# Pairing strands with a Salmonella fimbrial protein

An exposed beta strand poses a double chemical problem. Its backbone amides and carbonyls need hydrogen-bond partners in the right register, while the greasy surfaces beside it need side chains of a matching shape. The target here, a fimbrial protein from Salmonella enterica, presented both demands.

Target sequence: MKKIIAIAALATAVSTCAHAANTFDSTLTGTPSQQNLTTHTVSFNVNTAYIPLTFTDVQQTSATDLTQTGAANRVLVSSQFSAKAGHQYHVGAVTVNGANDNQTLTASFSADTTTPSSPATKNYAHITDEANVYILLTQDSGDGLVAGSTNATYTVTDYTA

Starting minibinder, 63 residues: GYRPQEITVRLFLLFVNRRDADGELRLGLVVETLAAPDDNFDPAAVRRAQREVERRAAELARQ

The binder's first strand ran antiparallel to target residues G148 through D158, and its second strand lay across target F55, L66, L76 and V77. Nothing was measured in a lab: the structures and the effect of every edit were computed. In each round, a script edited the binder and compared the result with the template, the best design up to that point.

## Round 1: L13Q

With L13Q, computed binding went down sharply. Binder L13, on the first strand, had paired its backbone with target T150 and rested against that residue. The glutamine variant could not be placed reliably, so its contacts were unknown, but a polar amide probably suited this spot poorly. The template was unchanged.

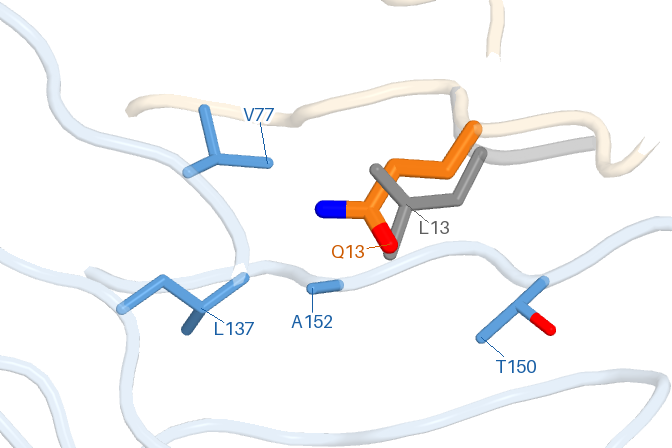
L13Q, with the old side chain in gray, the new one in orange and target V77, L137, T150 and A152 in blue. Throughout, dashed lines are the polar contacts of just the one model drawn; only those that persist from model to model count as bonds in the text.

## Round 2: L27K

L27K was expected to hurt and was dropped. On the binder's second strand, leucine had nestled among target L66, T67, L145, V146 and A147. The binder moved, leaving lysine only grazing target S62. A charged tip was likely a poor match for that mostly nonpolar patch.

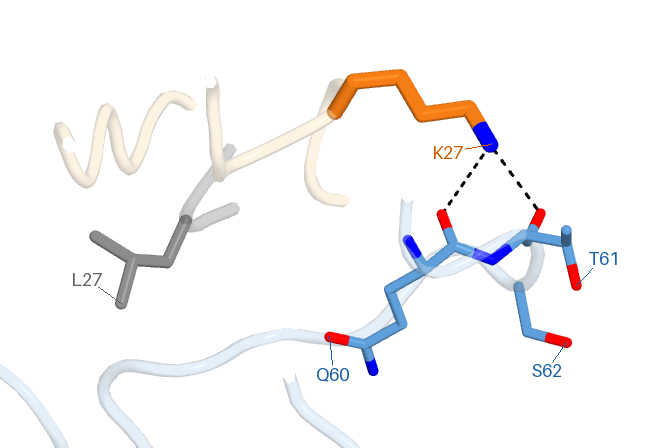
L27K near target Q60, T61 and S62, with the old binder overlaid on the new pose.

## Round 3: L27P

L27P was computed to be unfavorable, so leucine stayed. Proline met target D65 in place of the greasy patch, and in the altered arrangement binder F15 lost touch with target T150. Proline has little reach and no backbone NH, either of which could have mattered in a strand.

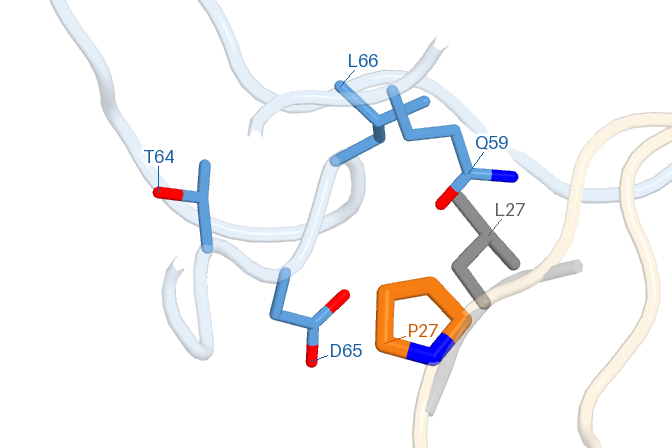
L27P near target T64, D65 and L66, with the old binder superimposed on the new pose.

## Round 4: I7L

I7L left computed binding about level and was not adopted. The first-strand backbone bond to target V156 survived a change in the binder's seating, and leucine added a contact with target L53. The backbone pairing may have mattered more here than side-chain shape.

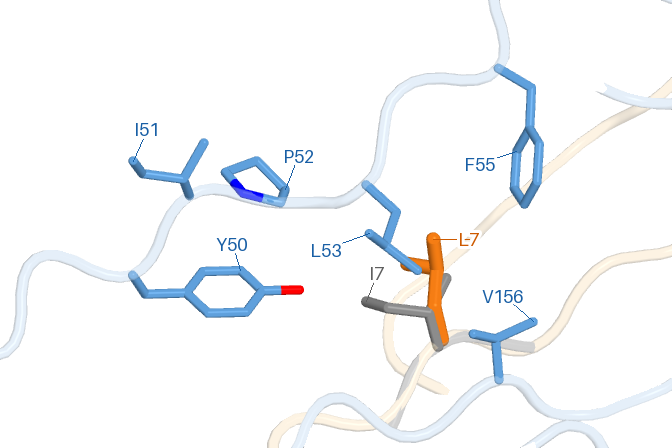
I7L beside target Y50, L53, F55 and V156.

## Round 5: L27I

The L27I variant was expected to be a weaker binder and was set aside. As the binder resettled, isoleucine kept target L66, T67 and A147 but lost L145 and V146. Being nonpolar was apparently not enough, and branching next to the backbone may have fitted less well.

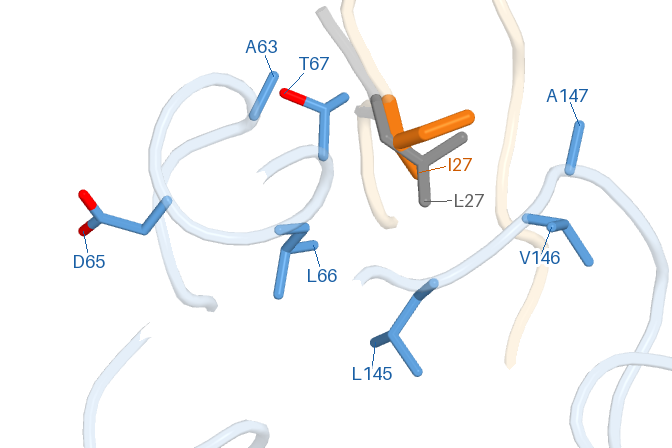
L27I among target L66, T67, L145, V146 and A147.

## Round 6: A35R

Computed binding fell with A35R, and the template kept alanine. Both residues touched target F55 from the second strand. The binder repositioned and gained hydrogen bonds elsewhere, from its T8 to target T155 and its Q50 to target S149. The contacts did not explain the loss, though charge beside an aromatic, nonpolar surface was a plausible cost.

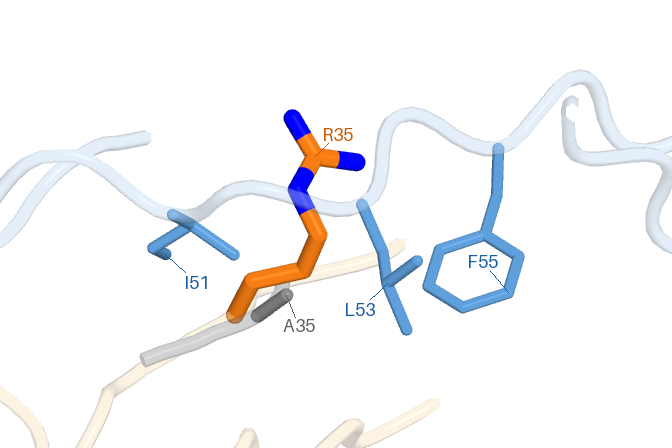
A35R next to target I51, L53 and F55.

## Round 7: R26A

R26A made no real difference to computed binding and was not kept. The second-strand arginine had hydrogen-bonded to the backbone of target A63, whereas alanine made no lasting contact and the binder moved. That bond seemed dispensable, perhaps because water could replace it.

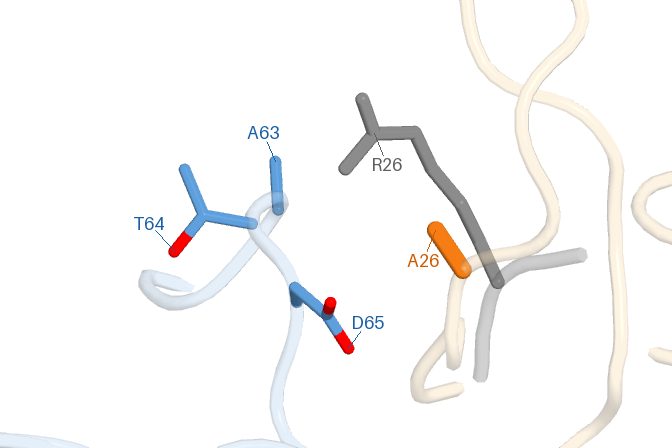
R26A by target A63, T64 and D65.

## Round 8: L27V

L27V was expected to hurt, leaving the template as it was. Valine reached target L66 and T67 but none of L145, V146 or A147. New contacts near the repositioned binder's N-terminus did not compensate. Like the other replacements here, it suggested that leucine's value lay in bridging both target loops.

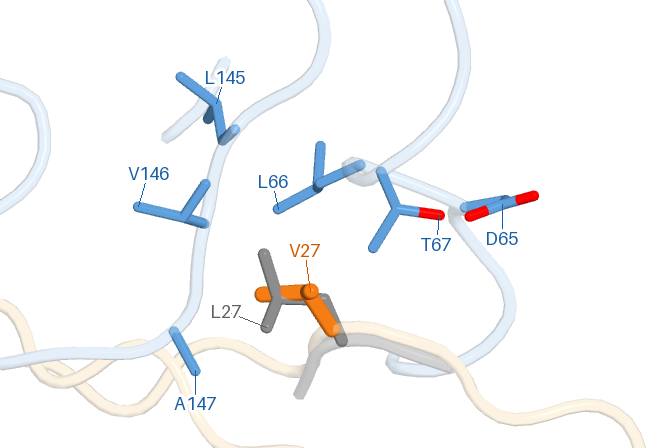
L27V with target L66, T67, L145, V146 and A147.

## Round 9: F15S

F15S was computed to be strongly unfavorable and was discarded. The first-strand phenylalanine had leaned on target L66, L145, A147 and T150 while its backbone paired with G148. No dependable binding arrangement emerged for serine, which presumably left too much of that surface uncovered.

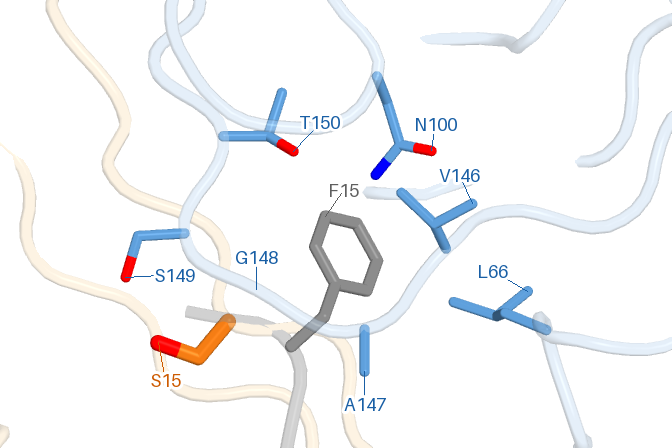
F15S near target L66, A147, G148 and T150.

## Round 10: F12M

Computed binding held roughly steady with F12M, and the template stayed. Either side chain merely brushed target T150 and N151 from the first strand, which may explain the tolerance. The binder adjusted, bringing its L11 against target L137 and breaking the hydrogen bond from its R10 to target T153.

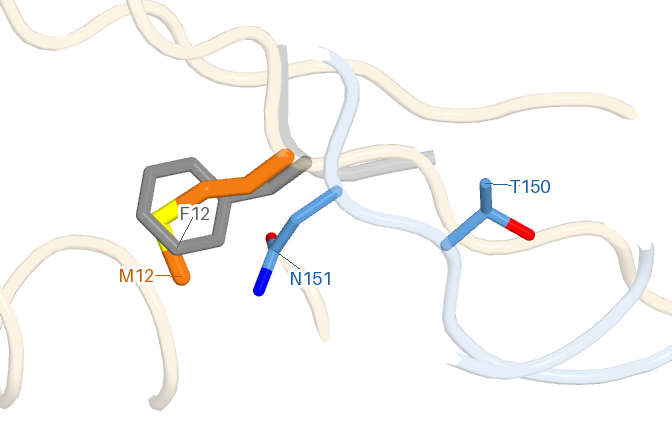
F12M alongside target T150 and N151.

## Round 11: L13E

L13E was expected to make a far weaker binder and went no further. Leucine's contacts with target T150 gave way to a complex too uncertain to interpret. Together with the glutamine result, this suggested that the position disliked polar groups, charged or not.

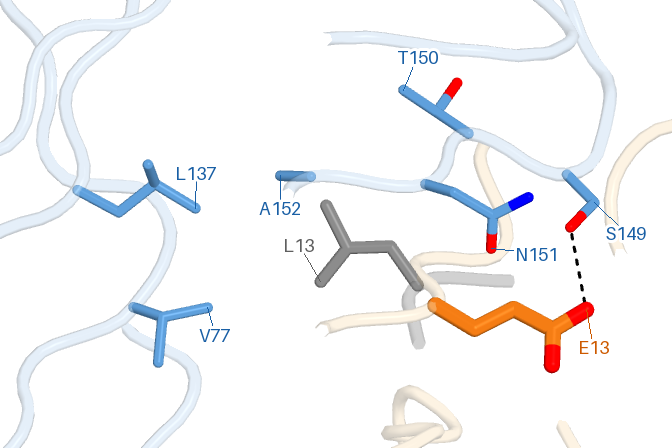
L13E near target V77, L137, T150 and A152.

## Round 12: I7F

I7F was computed to be about neutral, so isoleucine remained. The binder sat differently and the ring found target F44, while the backbone bond to target V156 persisted. Position 7 appeared to accept quite different nonpolar shapes.

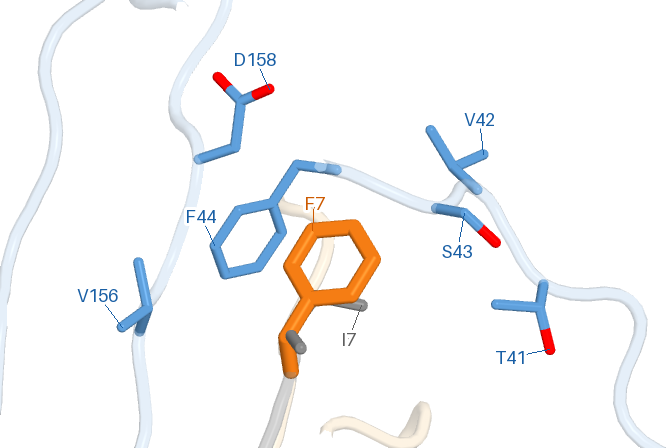
I7F near target F44, V156 and D158, with the old binder laid over the new pose.

## Round 13: Y2W

With Y2W, computed binding went up, and the variant became the template. In the binder's N-terminal loop, tyrosine had rested against target S33. Tryptophan instead hydrogen-bonded to the backbone of target T29 and met Q88, Y159, T160 and A161. The binder also resettled, with its Q5 and I7 reaching target Y50. The broader ring probably helped by connecting a target loop with the target's C-terminal end.

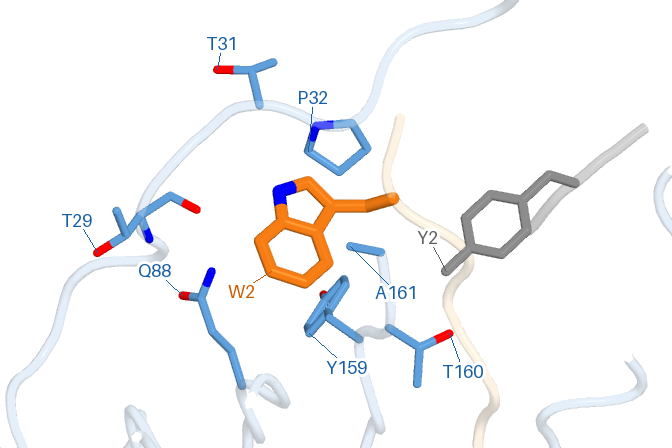
Y2W among target T29, Q88, Y159, T160 and A161, with the old binder overlaid on the new pose.

## Round 14: L29Q

L29Q was computed to be unfavorable and was not retained. The second-strand leucine had lain against target L76, with a backbone hydrogen bond to Q59. Glutamine touched target Q60 and hydrogen-bonded to the backbone of L76. That polar bond apparently could not repay the lost nonpolar contact.

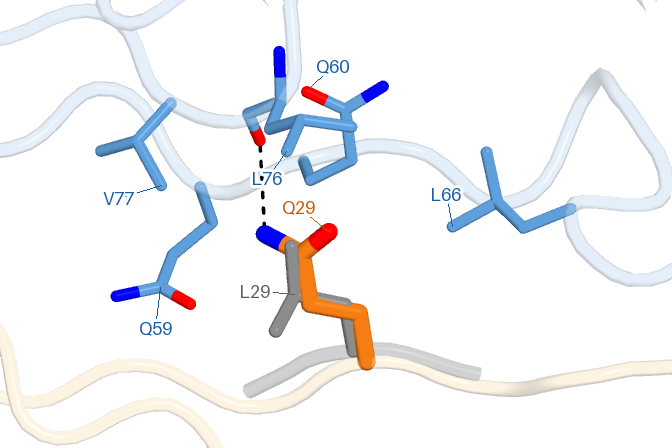
L29Q beside target Q59, Q60 and L76.

## Round 15: F15H

Computed binding dropped steeply with F15H, so phenylalanine stayed. Histidine hydrogen-bonded to target S149 but gave up the contacts with L66, L145, A147 and T150 and the backbone pairing with G148. The binder moved, and its E6 left target T155 and T157. A smaller, polar ring seemed a poor substitute.

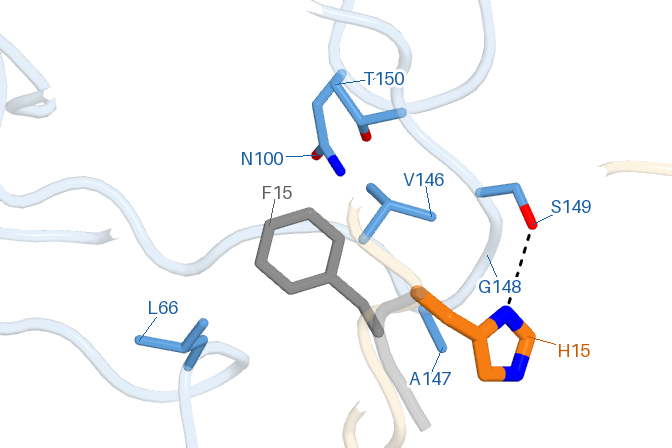
F15H with target L66, A147, G148, S149 and T150.

## Round 16: F15L

F15L was expected to hurt badly and was rejected. Leucine preserved the backbone bond to target G148 and still touched L145 and A147, but missed L66 and T150. Binder L29 also lost its bond to target Q59. Serine, histidine and leucine together implied a need for a large, nonpolar ring.

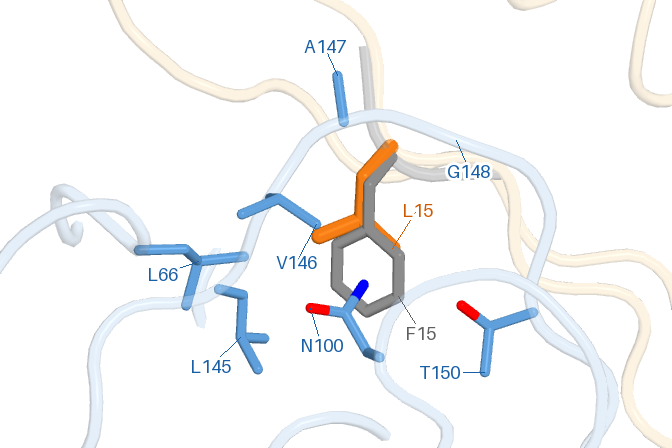
F15L among target L66, L145, A147, G148 and T150.

## Round 17: A35M

The A35M variant was expected to be a stronger binder and became the template, carrying Y2W with it. Alanine had touched only target F55, while methionine also reached L53. Among other changes, binder T33 traded a hydrogen bond with target D57 for contact with F55, and binder L29 exchanged its bond to target Q59 for contact with Q60. Given arginine's result, length seemed useful here when it came without charge.

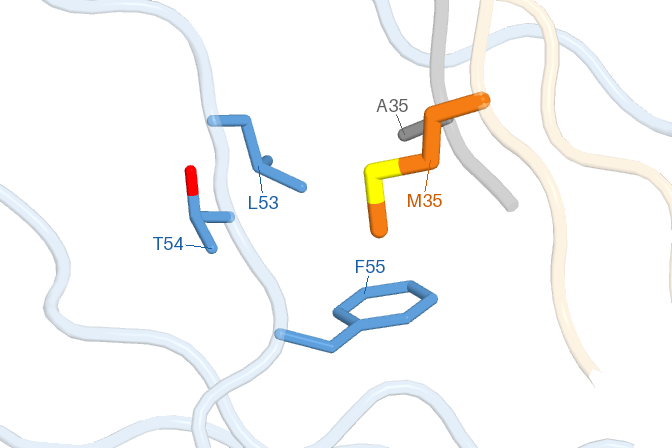
A35M against target L53, T54 and F55.

## Round 18: L29K

L29K was computed to be highly unfavorable, and leucine was kept. Lysine replaced the packing against target Q60 and L76 with a hydrogen bond to the L76 backbone. Other second-strand contacts vanished too: binder L27 with target V146, binder T33 with target F55, and binder M35 with target L53. As with glutamine, polarity probably cost a useful greasy contact, and charge may have added to the penalty.

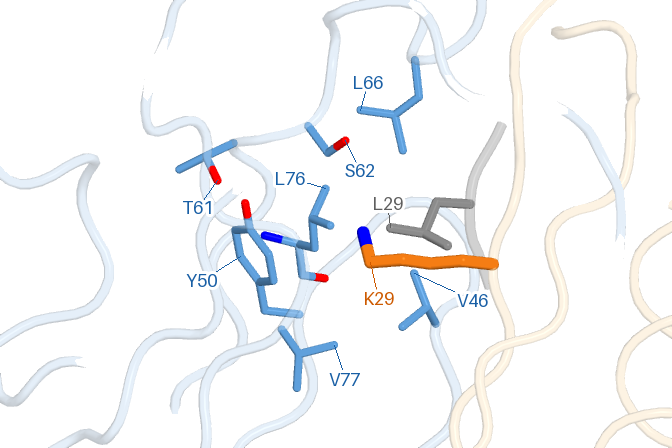
L29K near target T61, L66, L76 and V77.

## Round 19: L11H

Computed binding rose with L11H, which joined the template. The first-strand leucine had touched target V77, L137 and Y154. Histidine let go of V77 and L137, but kept the backbone pairing with A152 and both lay against and hydrogen-bonded to Y154. Binder L27 also gained a backbone bond with target L66. Having a polar partner in Y154 may have made histidine suitable here.

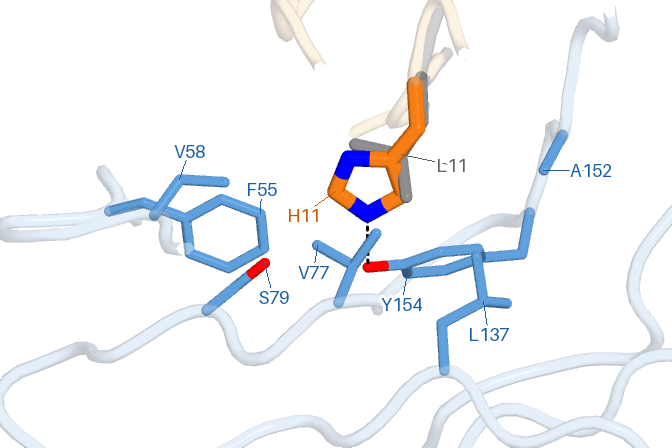
L11H among target V77, L137, A152 and Y154.

## What this target wants

The best design combined Y2W/L11H/A35M. It had a confidently modelled interface and was predicted to bind far better than the start.

Final sequence: GWRPQEITVRHFLLFVNRRDADGELRLGLVVETLMAPDDNFDPAAVRRAQREVERRAAELARQ

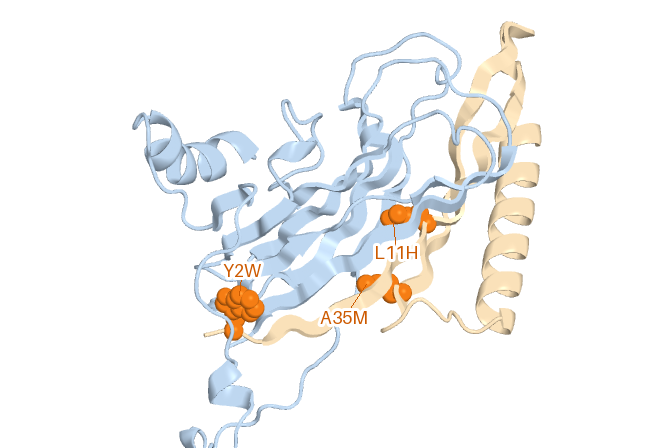
The whole final complex, with the target in pale blue, the binder in pale orange and the changed side chains as orange spheres.

The predictions favored a first strand paired along target G148 to T160, supported by well-fitted nonpolar side chains. On the binder, that meant leucine at 13 against target T150, phenylalanine at 15 and leucine at 27 between the target's L66 and L145–A147 loops, and leucine at 29 against target L76.

They also favored tryptophan at binder position 2 near target T29 and Y159, methionine at 35 over target L53 and F55, and histidine at 11, where target Y154 offered a hydrogen bond. Binder positions 7, 12 and 26 tolerated the replacements tried.

The modelled results argued against polar or charged side chains at 13, 15, 27 and 29, arginine at 35, and proline at 27. Even conservative nonpolar swaps were computed to be unfavorable at 15 and 27, where shape appeared to matter alongside greasiness.